User: Which surface of the bacterial small ribosomal subunit protein bS6 does this 88-residue minibinder cover?

Target: MREYELMCVVHPDLDENALSEMVKRISGWVTDNGGTVLKADVWGKRQLAYPIRKQKQGQYVLFQVNMAPSTGAILERNLRFQEPILRFLLSVK

Starting binder: SEEEEVEELRRLAKDVYRKADRYMRRRYRRGGDPDDEDRELRREALRALRKIFHALISFLSNGGEPSKEVKEILDDMLRIREEIDRLQ

Predicted structure:
Amino acid sequence: MREYELMCVVHPDLDENALSEMVKRISGWVTDNGGTVLKADVWGKRQLAYPIRKQKQGQYVLFQVNMAPSTGAILERNLRFQEPILRFLLSVK
Amino acid sequence: SEEEEVEELRRLAKDVYRKADRYMRRRYRRGGDPDDEDRELRREALRALRKIFHALISFLSNGGEPSKEVKEILDDMLRIREEIDRLQ
């Protein structure tokens, strides 16, 4: 088990309910695979420094998690399939 | 101070830019499957990314709207990590 920081940039058009469901889904991938979500912090909609897939804004969400590295690989694979996620960065703390 | 923290972010970003550029240029130049040097350069770039990403999160967690420069650094790190993963 190690602590990780995950930043997700989410499509700006997801409303509060859709974003909350995305946060729960991501958290579930951590917890279903033996990890713990220490914090899930919605930083909010922000202007991107440059467009991503024609979006000028993105919704930034920070997760702090404790999990095995093998869970991290599963998490990254699942994140790549989520159409509303414009970018993400997972890094051990 | 905030200015000292931003200077540290710049220093860490320069390190990532240099190491990521070395890895990417070699991967683009050679093509094909990665060799031992490619794997070492990738590790160096990821280690540098780890350092700045933690510093960015710490900095941004303490403030409101980040400056344009800090936003550019954060978005650059996200883009660089995606490209490193693509070239693996």

Model: It covers a face of the target's beta sheet, including Met7, Trp43, Tyr60 and Leu89, and reaches the loop carrying Ala49 and Tyr50 and the helix carrying Glu76. The binder's second and third helices make the contacts. All structures and binding effects here are computed predictions, not laboratory measurements. Each round compares one replacement with the template, meaning the best design so far.

User: What does threonine in place of the binder's Ser61 do?

Model: Ser61, on the second helix, only grazes the target's Trp43 and Leu62. The variant is a far better predicted binder and becomes the template. Thr61 touches the same residues just as lightly, so the contacts do not explain the gain.

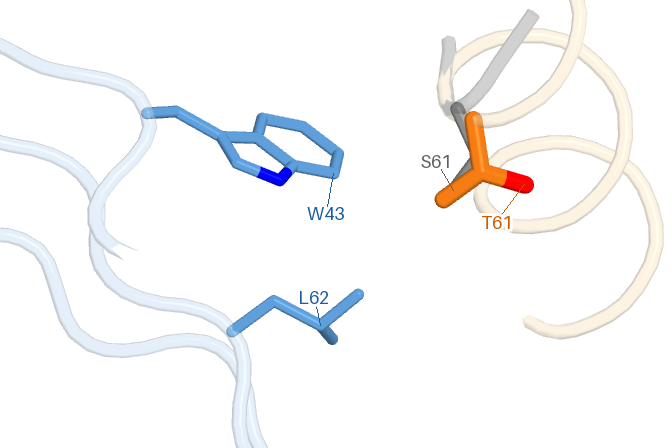
Threonine in place of Ser61 near the target's Trp43 and Leu62, with the old side chain gray, the new one orange and target residues blue. The close-ups each come from a single predicted structure, whose polar contacts are dashed; only those that persist from model to model count as bonds in the text.

User: And arginine in place of Asp75?

Model: Asp75, on the binder's third helix, lies against the target's Ala49 and Tyr50. It hydrogen bonds to the Ala49 backbone and to Tyr60, and has a backbone hydrogen bond with Tyr50. Arginine makes a far poorer predicted binder. The variant cannot be placed reliably, so its contacts are unknown, but a long, positive side chain probably cannot fit this close polar network.

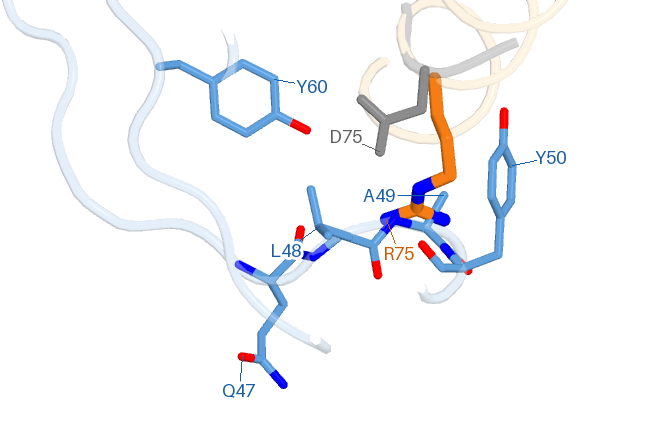
Arginine in place of Asp75, overlaid on the template's pose beside the target's Ala49, Tyr50 and Tyr60.

User: What about glutamate in place of Arg79?

Model: The binder's Arg79, one turn further along, rests against the target's Tyr50 and Arg87. This is a much poorer predicted binder, with no dependable position on the target. An acid beside Arg87 might look attractive, so simple charge pairing does not explain the result. Glutamate may be poorly suited to covering Tyr50 among the binder's neighboring acids.

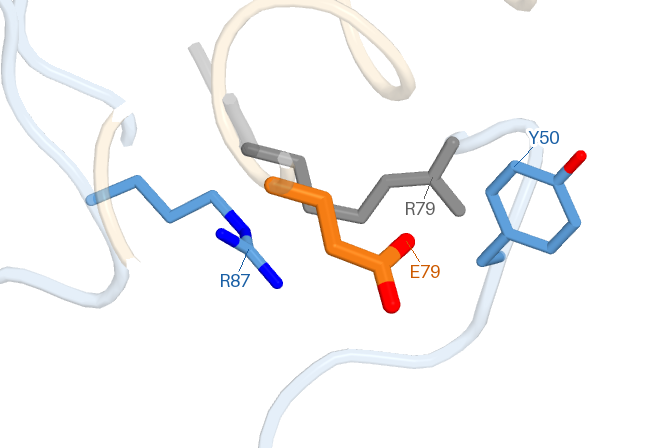
Glutamate in place of Arg79, with the target's Tyr50 and Arg87.

User: How does serine in place of Ile57 fare?

Model: Ile57, on the binder's second helix, presses against Glu5 and Leu62 of the target's sheet. The round yields a far poorer predicted binder, whose placement is uncertain. Small, polar serine likely leaves bare a patch that isoleucine covers.

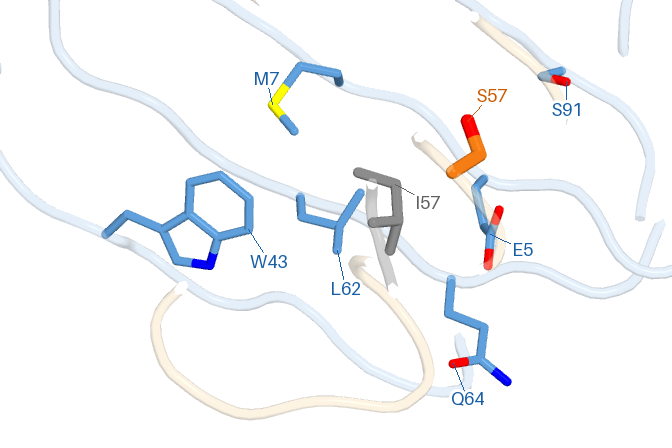
Serine in place of Ile57, near the target's Glu5, Met7, Trp43 and Leu62.

User: What happens with threonine in place of Arg81?

Model: From the binder's third helix, Arg81 forms a salt bridge with the target's Glu76, leans on Leu89 and hydrogen bonds to the Leu90 backbone. With threonine, the design is a much poorer predicted binder and has no trustworthy modelled contacts. Losing those interactions could contribute, but so could threonine's branching next to the backbone, which often suits helices poorly.

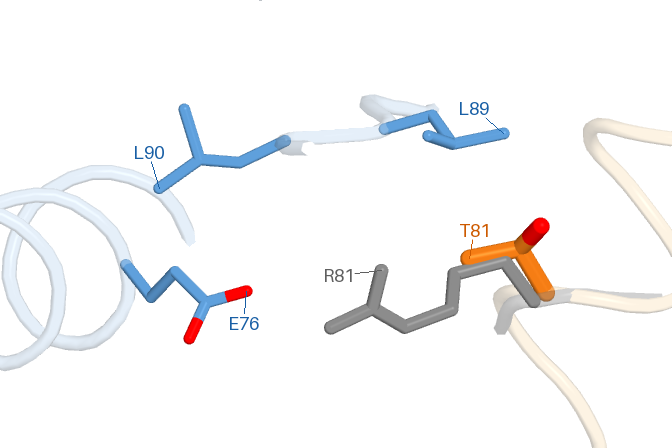
Threonine in place of Arg81, overlaid on the template's pose beside the target's Glu76, Leu89 and Leu90.

User: And isoleucine in place of Leu78?

Model: Leu78, midway along the binder's third helix, nestles among the target's Met7, Arg87, Phe88 and Leu89. The result is a far poorer predicted binder that finds no convincing position. The two side chains are equal in size and both hydrophobic, so shape is the likely issue: isoleucine branches closer to the backbone.

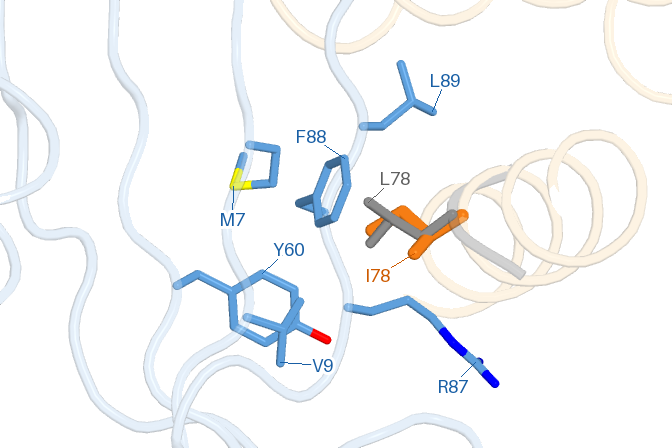
Isoleucine in place of Leu78, overlaid on the template's pose among the target's Met7, Arg87, Phe88 and Leu89.

User: What about lysine in place of Glu72?

Model: Glu72, early in the binder's third helix, touches the target's Ala49. Lysine gives a far better predicted binder, and the template now carries Thr61 and Lys72. The contact with Ala49 stays and no new one appears. Reversing the charge may suit a target face rich in arginines, though no direct interaction shows this.

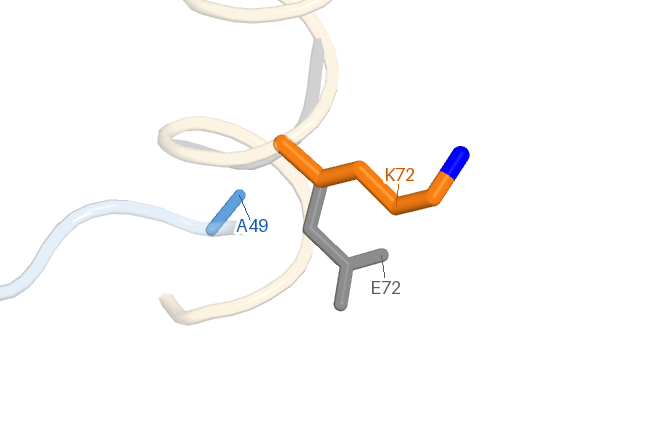
Lysine in place of Glu72, next to the target's Ala49.

User: How does leucine in place of Asp75 fare?

Model: In this template, Asp75 still has its hydrogen bonds with the target's Ala49, Tyr50 and Tyr60. The leucine variant is a much poorer predicted binder, and its arrangement on the target is unresolved. Leucine's side chain cannot hydrogen bond, so it probably leaves the target's polar groups without a partner.

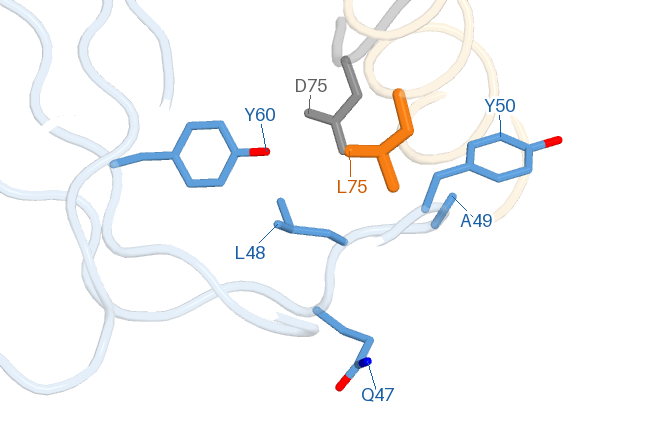
Leucine in place of Asp75, with the target's Ala49, Tyr50 and Tyr60.

User: What does methionine in place of Lys71 do?

Model: Lys71, near the start of the binder's third helix, only brushes the target's Gln47 and Ala49. This design is a better predicted binder, so Met71 joins the template. Methionine lies against the target's Arg46 and Tyr60. Elsewhere, the binder's Pro66 gains contact with Arg46, while its Asp75 loses packing against Tyr50 but keeps its hydrogen bonds. A flexible, uncharged chain plausibly fits beside arginine and tyrosine more comfortably than positive lysine.

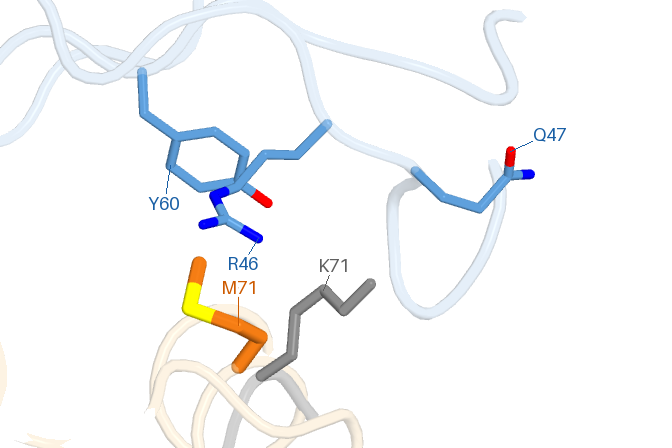
Methionine in place of Lys71, with the target's Arg46, Gln47 and Tyr60.

User: And aspartate in place of Leu78?

Model: The binder's Leu78 still sits among the target's Met7, Arg87, Phe88 and Leu89. A far poorer predicted binder results, with no reliable placement. Burying a charge in this largely nonpolar patch probably costs more than nearby Arg87 can repay.

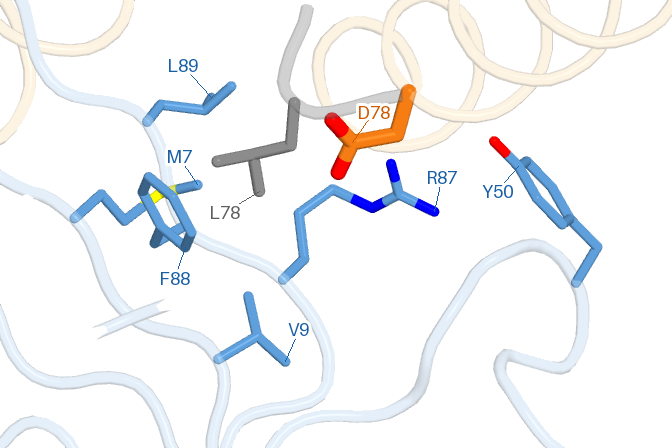
Aspartate in place of Leu78, among the target's Met7, Arg87, Phe88 and Leu89.

User: What about methionine in place of Leu78?

Model: Compared with leucine on that same patch, methionine makes an about equally good predicted binder, so Leu78 stays. Met78 keeps leucine's contacts and also reaches the target's Val9, while the binder's Glu82 stops resting against the target's Arg87. Methionine is nonpolar and unbranched, which may let it fit where aspartate and isoleucine do not.

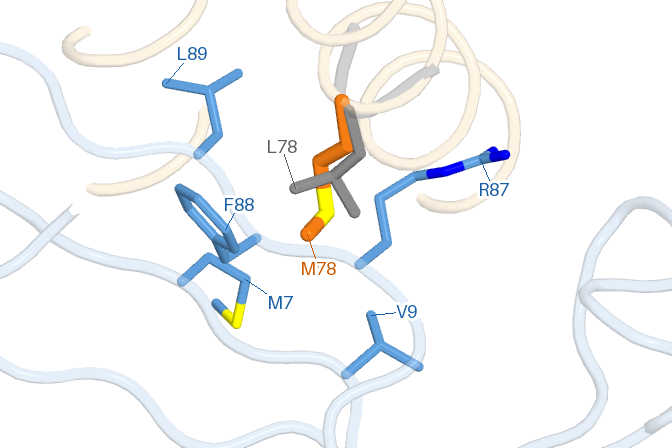
Methionine in place of Leu78, among the target's Met7, Val9, Arg87, Phe88 and Leu89.

User: What happens with asparagine in place of Asp75?

Model: The binder's Asp75 links the target's Ala49 and Tyr50 with Tyr60. The variant is neither a better nor a poorer predicted binder, and the template keeps aspartate. Asn75 makes the same hydrogen bonds and adds packing against Tyr50. Set beside arginine and leucine, this suggests that compact size and hydrogen bonding matter here more than negative charge.

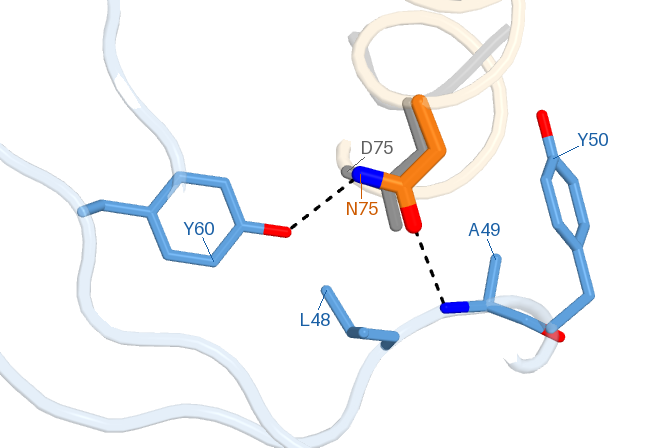
Asparagine in place of Asp75, with the target's Leu48, Ala49, Tyr50 and Tyr60.

User: How does lysine in place of Leu74 fare?

Model: Leu74, on the binder's third helix, lies against the target's Tyr60. Lysine leaves the design a far poorer predicted binder, too uncertain in position to assign contacts. The likely cost is a charged group forced into a sheltered, hydrophobic part of the interface.

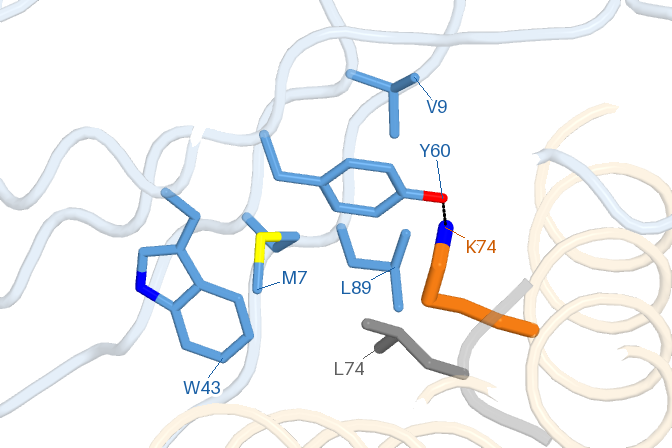
Lysine in place of Leu74, near the target's Met7, Trp43 and Tyr60.

User: And aspartate in place of Arg81?

Model: The binder's Arg81 still engages the target's Glu76, Leu89 and Leu90 backbone. As a predicted binder, the variant is about level with the template, which stays unchanged. Asp81 keeps only the Leu89 contact, and the binder's Asp85 no longer sits near the like-charged Glu76, which may offset the losses. Arginine's polar contacts therefore seem dispensable here. Threonine's outcome may instead reflect its branching, or the earlier template that lacks Met71 and Lys72.

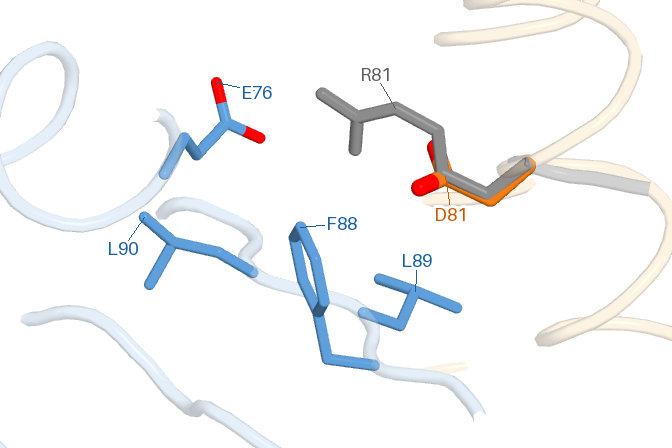
Aspartate in place of Arg81, with the target's Glu76, Phe88, Leu89 and Leu90.

User: What does leucine in place of Arg79 do?

Model: The binder's Arg79 lies along the target's Tyr50 and Arg87. This round gives a comparable predicted binder, and arginine is retained. Leu79 touches both residues too, suggesting that the position mainly supplies nonpolar surface, which leucine and arginine's long stem offer more readily than glutamate.

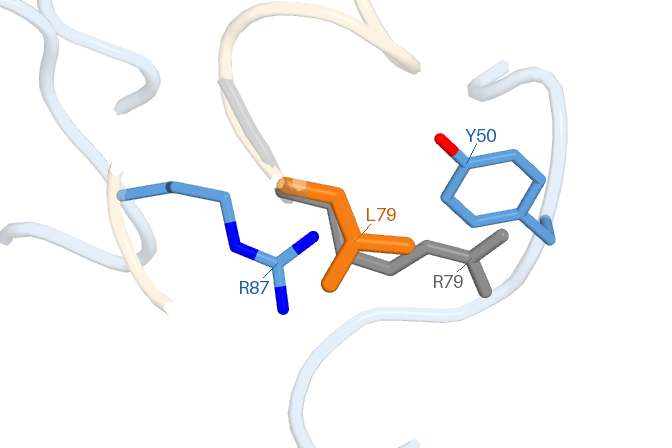
Leucine in place of Arg79, with the target's Tyr50 and Arg87.

User: What about serine in place of Asp85?

Model: Asp85, near the end of the binder's third helix, is close to the target's negative Glu76. The variant is much the same as a predicted binder and is not carried forward. Ser85 just skims the target's Arg80. The binder's Arg79 gains a hydrogen bond to Tyr50, while its Arg81 loses the one to the Leu90 backbone. These shifts may cancel, or this edge may matter little.

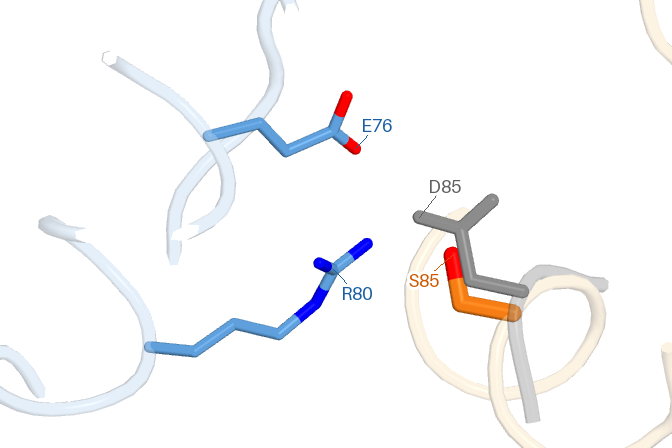
Serine in place of Asp85, with the target's Glu76 and Arg80.

User: Which design is best overall?

Model: It is the template with threonine in place of Ser61, methionine in place of Lys71 and lysine in place of Glu72. It is a far better predicted binder than the start, with a confidently modelled interface.

Final binder: SEEEEVEELRRLAKDVYRKADRYMRRRYRRGGDPDDEDRELRREALRALRKIFHALISFLTNGGEPSKEVMKILDDMLRIREEIDRLQ

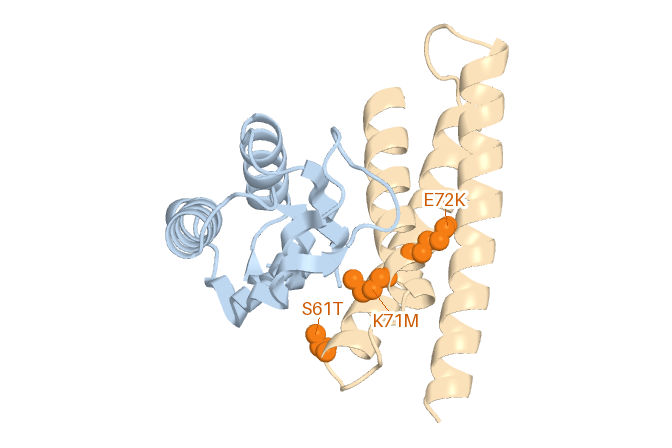
The whole final complex, with the target pale blue, the binder pale orange and the side chains that differ from the start as orange spheres.

User: What does this target want from a binder?

Model: The predictions favor hydrophobic side chains over the sheet: the binder's Ile57 and Leu74, with leucine or methionine at 78. At 75 they favor compact aspartate or asparagine, hydrogen bonding to the target's loop and Tyr60. Binder positions 61, 71 and 72 do better with threonine, methionine and lysine respectively, though only methionine shows new contacts. The binder's Arg50, Phe53 and His54 also line the modelled interface, but no round tests them.

There is more freedom toward the binder's end, where 79 accepts arginine or leucine, 81 arginine or aspartate, and 85 aspartate or serine. The predictions argue against serine at 57, lysine at 74, arginine or leucine at 75, aspartate at 78 and glutamate at 79. They also disfavor isoleucine at 78 and threonine at 81, both of which branch next to the backbone.